# Minibinder variants against E. coli iron superoxide dismutase

Target, superoxide dismutase [Fe] from Escherichia coli: SFELPALPYAKDALAPHISAETIEYHYGKHHQTYVTNLNNLIKGTAFEGKSLEEIIRSSEGGVFNNAAQVWNHTFYWNCLAPNAGGEPTGKVAEAIAASFGSFADFKAQFTDAAIKNFGSGWTWLVKNSDGKLAIVSTSNAGTPLTTDATPLLTVDVWEHAYYIDYRNARPGYLEHFWALVNWEFVAKNLAA

Starting minibinder, 63 residues: NKELEKLEIKIFMAFWDKREAIYQKAVATGNGKLVEITSKALEKAMEEFGRKLGAEVEALKKQ

Computed backbone of the complex, before any changes:
Amino acid sequence: SFELPALPYAKDALAPHISAETIEYHYGKHHQTYVTNLNNLIKGTAFEGKSLEEIIRSSEGGVFNNAAQVWNHTFYWNCLAPNAGGEPTGKVAEAIAASFGSFADFKAQFTDAAIKNFGSGWTWLVKNSDGKLAIVSTSNAGTPLTTDATPLLTVDVWEHAYYIDYRNARPGYLEHFWALVNWEFVAKNLAA
Amino acid sequence: NKELEKLEIKIFMAFWDKREAIYQKAVATGNGKLVEITSKALEKAMEEFGRKLGAEVEALKKQ
């Protein structure tokens, strides 16, 4: 069975951008619930013993929904880090410039896509199979793992990600997101 | 004011939990149309509830 992964940092490490209280609900309760739901749904099925990614790529309905949300949230926590943010360097910076023209242009486009992603979902930076980077929004539990693209960075735009700190102001949440982006993790994903 | 904000968050998160339970029931049916309809209705309800809750708390802070 699956377990809630350890948070990569202390619960209060992302303050003041994401509060400890948000982490307590978002990670401690909501992410945990997806793990619990997934374990209950796969018990006694052919999915038992398969990796999370195998389940995501081969399942539907409730199994898919909960498995994808487990994966998406784990990925999201790794996309963030205390004392991070700023601008990418090296290969990440080069790839962003090649695909979007500049980091500033990429940042503006990603922010706009995340704000305009109606309802609950995720907005992603991905590397397509042709090597070009793209911005993709998914609704609800949607994830690029069901495609040929490689996820590099995500932002969670489900309301539970930002309501405690920003109420309905998703643009304010996105403004603070950039202070937390873990560019080392993005570089790792790009090199994979 | 901090007590009112903590109450606001607690109320919102209780509503969020109910929203999520309804969503998960829809997903469990395997019916894509039901999931789509349910998700859109829940998204609207969450936005309206959050907006009204926030407005009521701000009004109480000014008393």

The site combined target helices, bearing Y25, K29, H30, N65, E159, H160, Y163 and I164, with loops bearing F118, G119, S120, N140, W158, R167 and N168. Binder helix 1 supplied most of the starting interface, while helix 2 reached target G119, S120, N140 and Y163. All structures and outcomes were computed rather than measured, with binding changes reflecting how a structure prediction rated each interface.

Each design was compared with its parent, the best design up to that point. Mutations always refer to the binder.

## 1. V27A/A45E

V27A/A45E was predicted to destabilize the complex and was dropped. On helix 1, V27 had rested against target G61 and N65. Alanine kept N65 and made a backbone hydrogen bond to target G62, but lost G61. Position 45 on helix 2 had no lasting contact either way, so the smaller side chain at 27 was the likelier cause.

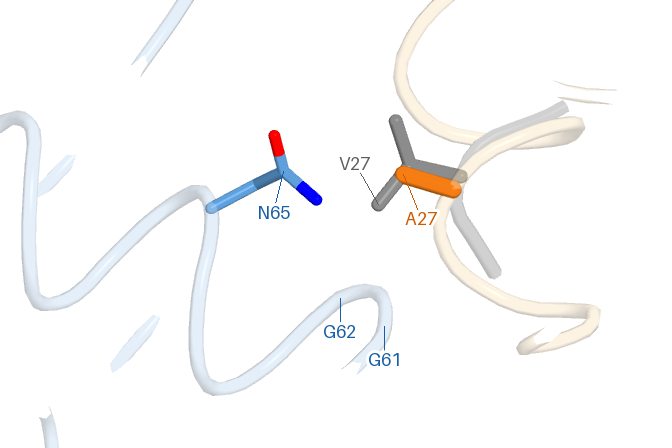
V27A beside target G61, G62 and N65, with the old side chain gray, the new one orange and target residues blue. Only one of the repeated predictions is pictured each time, with dashes for its possible hydrogen bonds; the text goes by what most predictions agree on, which may be fewer bonds.

## 2. M46V/E47H

The helix 2 pair M46V/E47H left predicted stability essentially unchanged and was not kept. E47 had grazed target N168, whereas histidine hydrogen-bonded to target E159, which V46 also brushed. Lost hydrogen bonds from binder E8 and Q24 may have offset that gain.

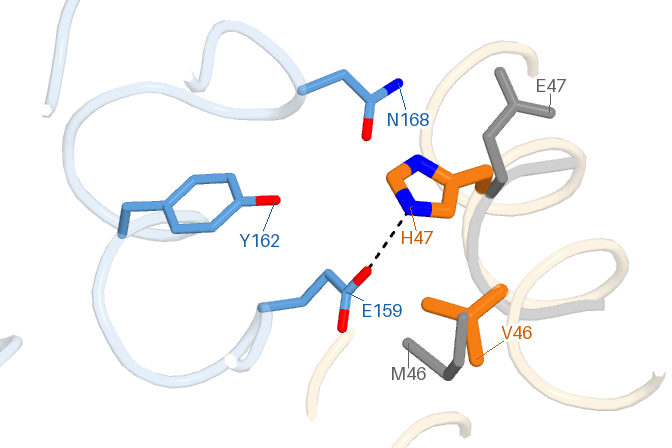
M46V/E47H with target E159, Y162 and N168.

## 3. E47H

Alone, E47H was also predicted to be neutral, and the parent stayed. Histidine only skimmed target E159 and N168, so removing a negative charge near E159 brought no evident benefit.

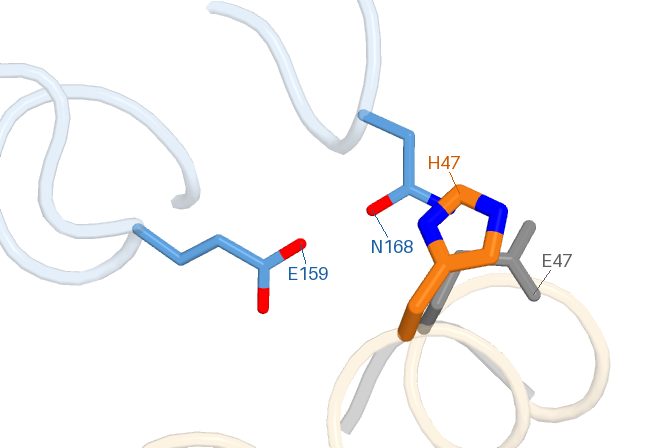
E47H with target E159 and N168.

## 4. W16L

W16L was predicted to destabilize the complex severely and was rejected. In the middle of helix 1, tryptophan had lain against target H30, W158 and H160. With leucine the binder could not be placed reliably, suggesting that this parent depended on the broad ring to span those aromatic residues.

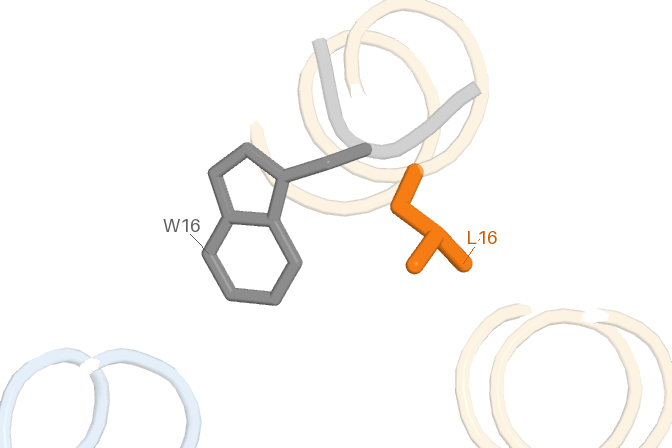
W16L, with the parent superimposed on the variant's pose.

## 5. M13Y/E20I

A large predicted destabilization followed M13Y/E20I, which was discarded. M13 had fitted against target Y25 and I164, while E20 lightly touched target Y34 and W158. A rigid tyrosine may not have fitted where flexible methionine did, but with no dependable binding geometry, neither mutation could be singled out.

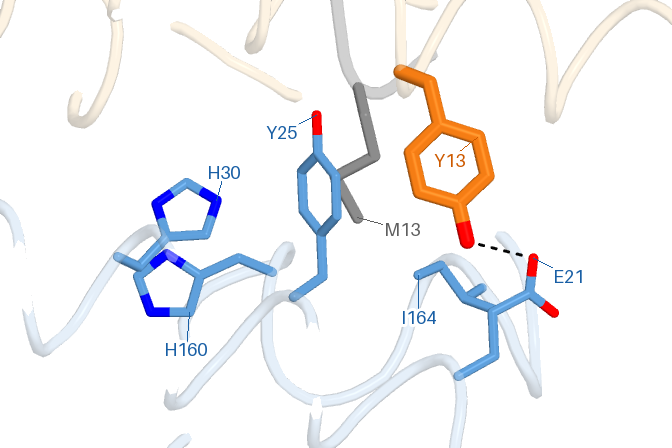
M13Y among target E21, Y25, H30, H160 and I164.

## 6. Y23L/V27H

Y23L/V27H made little difference to predicted stability and was not adopted. Y23 had hydrogen-bonded to target N65 and leaned on target N140 and W158; leucine kept only faint contact with the latter two. H27 made its own hydrogen bond to N65 and covered target G61 and G62, possibly compensating.

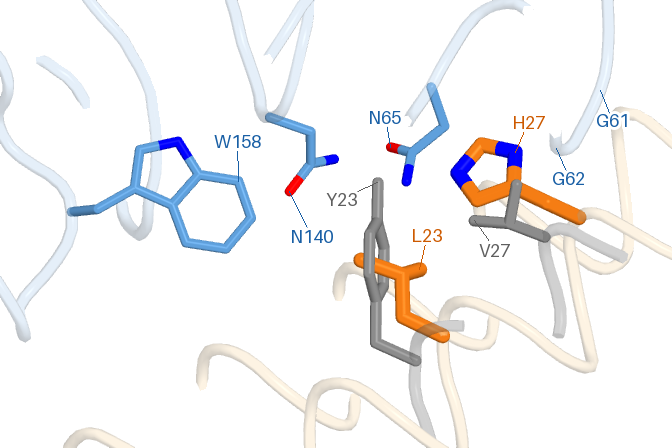
Y23L/V27H with target G61, G62, N65, N140 and W158.

## 7. V27L/M46V/E47H/G54H

V27L/M46V/E47H/G54H was predicted to stabilize the complex and became the parent. L27 lay against target G62 and N65, where valine had met G61 and N65. On helix 2, V46 brushed target E159, while H47 and the binder's R51 backbone hydrogen-bonded to target N168. H54 reached target R167, whereas glycine had only grazed target Y163. The earlier neutrality of M46V/E47H pointed toward the larger side chains at 27 and 54, though this design did not separate them.

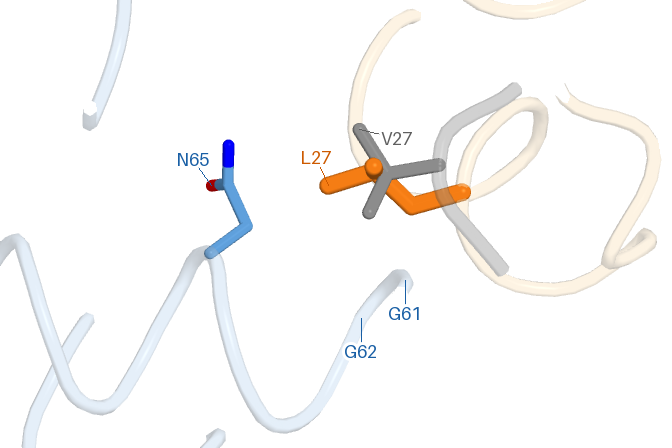
V27L with target G61, G62 and N65.

## 8. Q24T/E43Q

Predicted stability held level with Q24T/E43Q, so the parent remained. The shorter threonine lost Q24's hydrogen bond to target N66. On helix 2, Q43 stayed against target G119 but hydrogen-bonded to target S139 instead of S120, suggesting some latitude in these polar contacts.

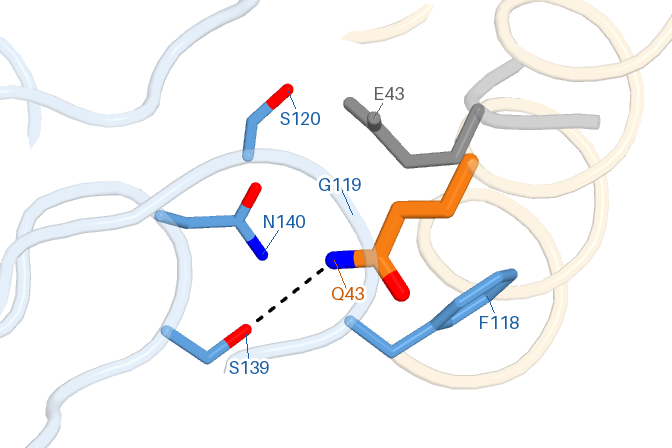
E43Q with target F118, G119, S120, S139 and N140.

## 9. E8V/R19Y/H47A/G50W

E8V/R19Y/H47A/G50W was predicted to destabilize the complex greatly and was abandoned. No reliable pose emerged. In the parent, E8 had formed a salt bridge with target R167, and both E8 and the G50 backbone hydrogen-bonded to target Y163. R19 and H47 had met target W158 and N168, respectively. Valine could not supply E8's polar bonds, and tryptophan may have crowded the close approach at 50, but the individual effects were unresolved.

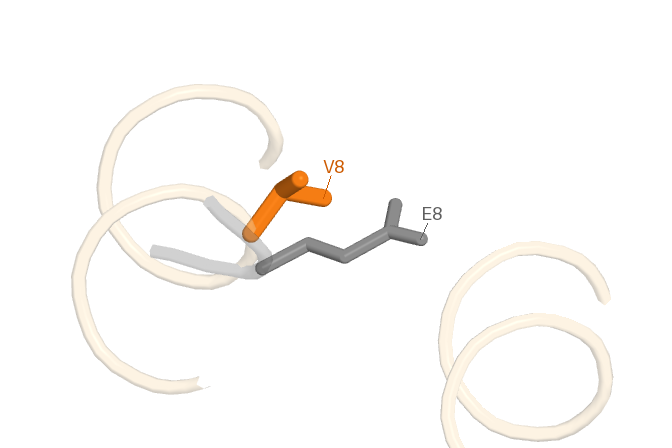
E8V, with the parent overlaid on the variant's pose.

## 10. F12I

F12I had no appreciable predicted effect and was not retained. On helix 1, phenylalanine had contacted target E159 and Y163, while isoleucine kept only Y163. A nonaromatic hydrophobic side chain apparently sufficed against that ring.

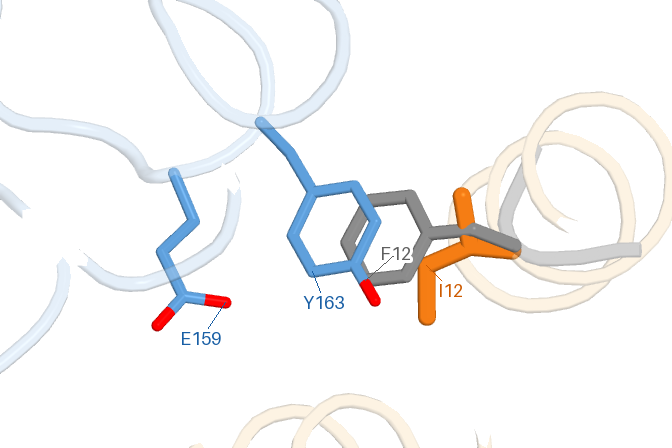
F12I with target E159 and Y163.

## 11. R19Q/E43D

With R19Q/E43D, the complex was predicted to be about as stable as before, and the parent stood. Q19 gave up arginine's contact with target W158. D43, although shorter, preserved glutamate's contact with target G119 and its hydrogen bonds to target S120.

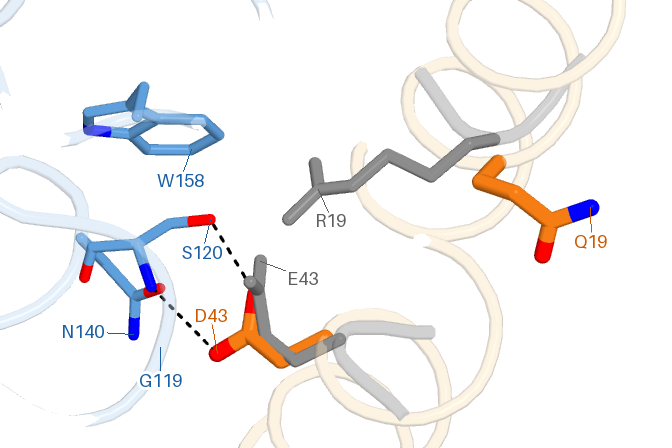
R19Q/E43D with target G119, S120, N140 and W158.

## 12. E43N

E43N was predicted neither to stabilize nor to destabilize the complex and was set aside. Asparagine still touched target G119 and hydrogen-bonded to target S120, implying that this loop needed a polar partner more than a negative charge.

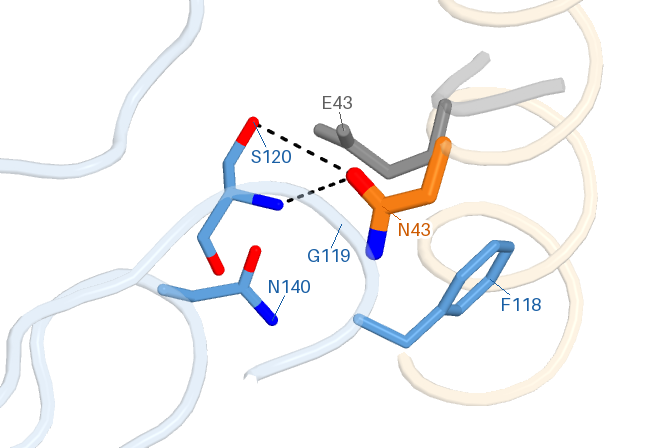
E43N with target F118, G119, S120 and N140.

## 13. W16L/R51I

W16L/R51I was predicted to stabilize the complex, and both mutations were carried forward. L16 kept tryptophan's contacts with target E159 and H160 but released H30 and W158. I51 only grazed target N168, losing R51's backbone hydrogen bond. Elsewhere, binder R19 and Y23 gained contact with target N140 and binder E20 with target Y34, while E43 lost its bonds to target S120.

The contacts did not readily explain the contrast with design 4. Either R51I or the mutations inherited from design 7 may have made the tryptophan dispensable.

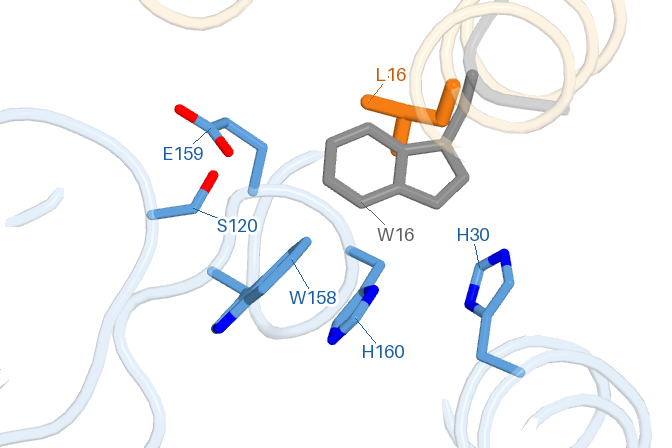
W16L with target H30, S120, W158, E159 and H160.

## 14. Y23N/V35T/E43N/I51E

The prediction for Y23N/V35T/E43N/I51E was a sharp destabilization, and it went no further. Y23 had touched target N140, E43 target G119, and I51, faintly, target N168; V35 had no persistent target contact. The variant's placement was too uncertain to reveal a cause. Swapping three largely hydrophobic side chains for polar ones might have weakened the interface or the binder's own fold.

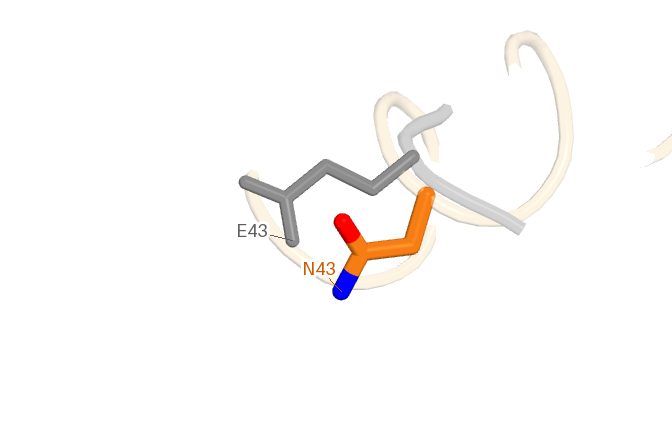
E43N, with the parent aligned to the variant's pose.

## 15. L27V

The reversion L27V was predicted to destabilize the complex, so leucine stayed. L27 had covered target G61, G62 and N65, but valine reached only G61, and binder Q24 lost its hydrogen bond to target N66. Leucine's extra length probably suited the flat, glycine-rich surface, consistent with designs 1 and 7.

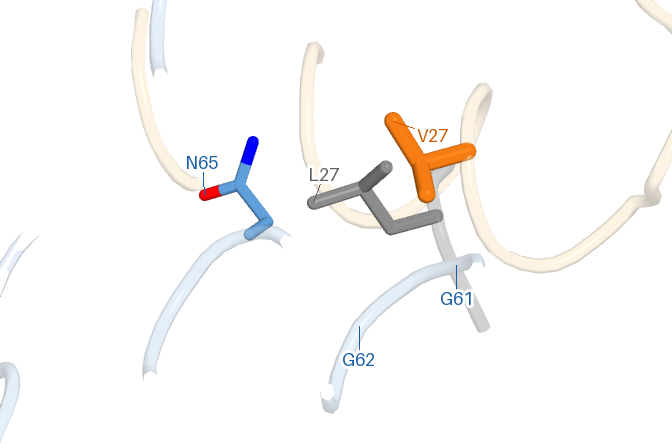
L27V with target G61, G62 and N65.

## 16. E5D/R19M

E5D/R19M scarcely moved predicted stability and was not taken up. Near the start of helix 1, D5 formed a salt bridge with target R167, which glutamate had only skimmed. M19 lost arginine's hydrogen bonds to target S120 and N140 and its contact with target W158.

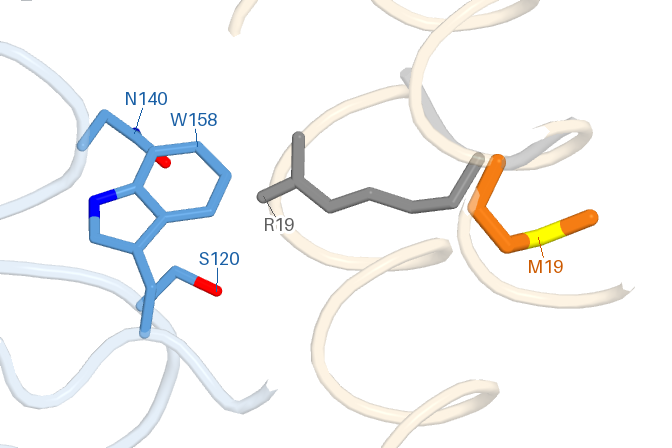
R19M with target S120, N140 and W158.

## 17. R19M

By itself, R19M was again predicted to be neutral, leaving the parent in place. The same arginine contacts vanished with no D5 salt bridge to compensate, so they apparently contributed little overall. Exposed hydrogen bonds often do little more than replace bonds to water.

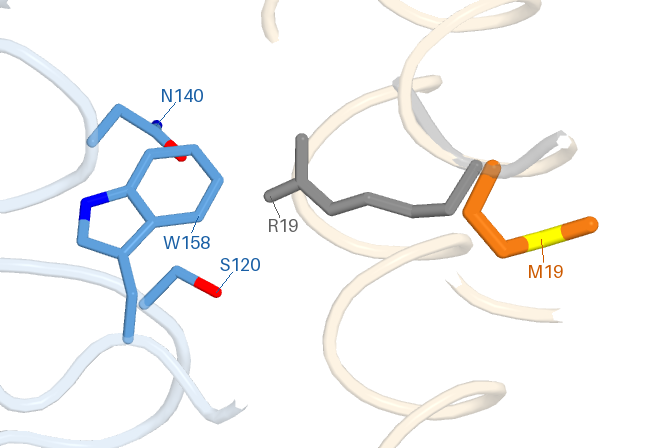
R19M beside target S120, N140 and W158.

## 18. E43D

E43D was predicted to stabilize the complex and was kept. In this parent, glutamate had touched only target G119. Aspartate added target F118 and restored a hydrogen bond to the target's S120 backbone, while binder R19 lost its bond to S120. The shorter side chain probably fitted this loop better. In designs 11 and 12, the parent's glutamate already bonded to S120, perhaps leaving nothing to gain from shortening.

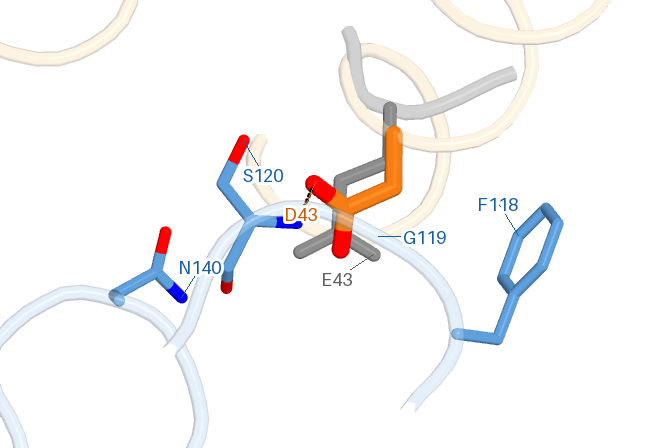
E43D with target F118, G119, S120 and N140.

## The resulting binder and the target's preferences

Design 18 ranked best overall. It carried W16L/V27L/E43D/M46V/E47H/R51I/G54H and was predicted to form a far more stable complex than the starting design, with a confidently modelled interface.

Final sequence: NKELEKLEIKIFMAFLDKREAIYQKALATGNGKLVEITSKALDKAVHEFGIKLHAEVEALKKQ

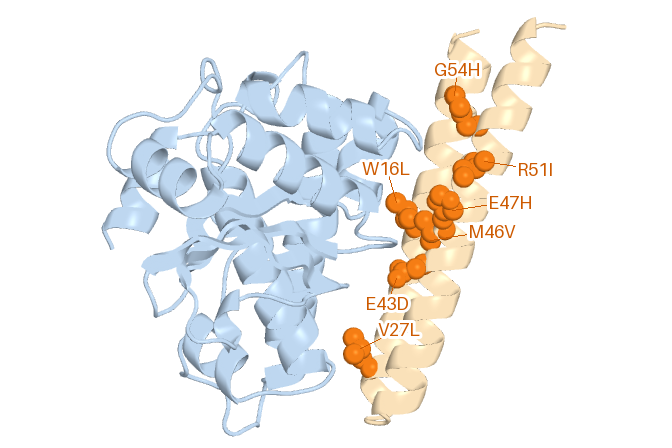
The whole final complex, with the target pale blue, the binder pale orange and side chains that differ from the start as orange spheres.

The predictions most clearly favored leucine at binder position 27, over target G61, G62 and N65, and aspartate at 43, against the target's F118–S120 loop. The favored interface also placed hydrophobic I9, F12, M13 and L16 along target Y25, E159, H160, Y163 and I164. Polar contacts surrounded them, from binder E8, D17, E20, Q24 and S39 to target R167, K29, Y34, N65 and N140, respectively. On helix 2, V46, H47, I51 and H54 extended the packing, though none was shown to help alone.

Positions 12 and 19 tolerated isoleucine and methionine, respectively. The predictions argued against shortening L27 and against W16L in the otherwise unchanged starting design. On the weaker evidence of combined mutations, they also disfavored bulky rings at 13 or 50, losing the acid at 8, and replacing Y23, V35 and I51 together with polar residues.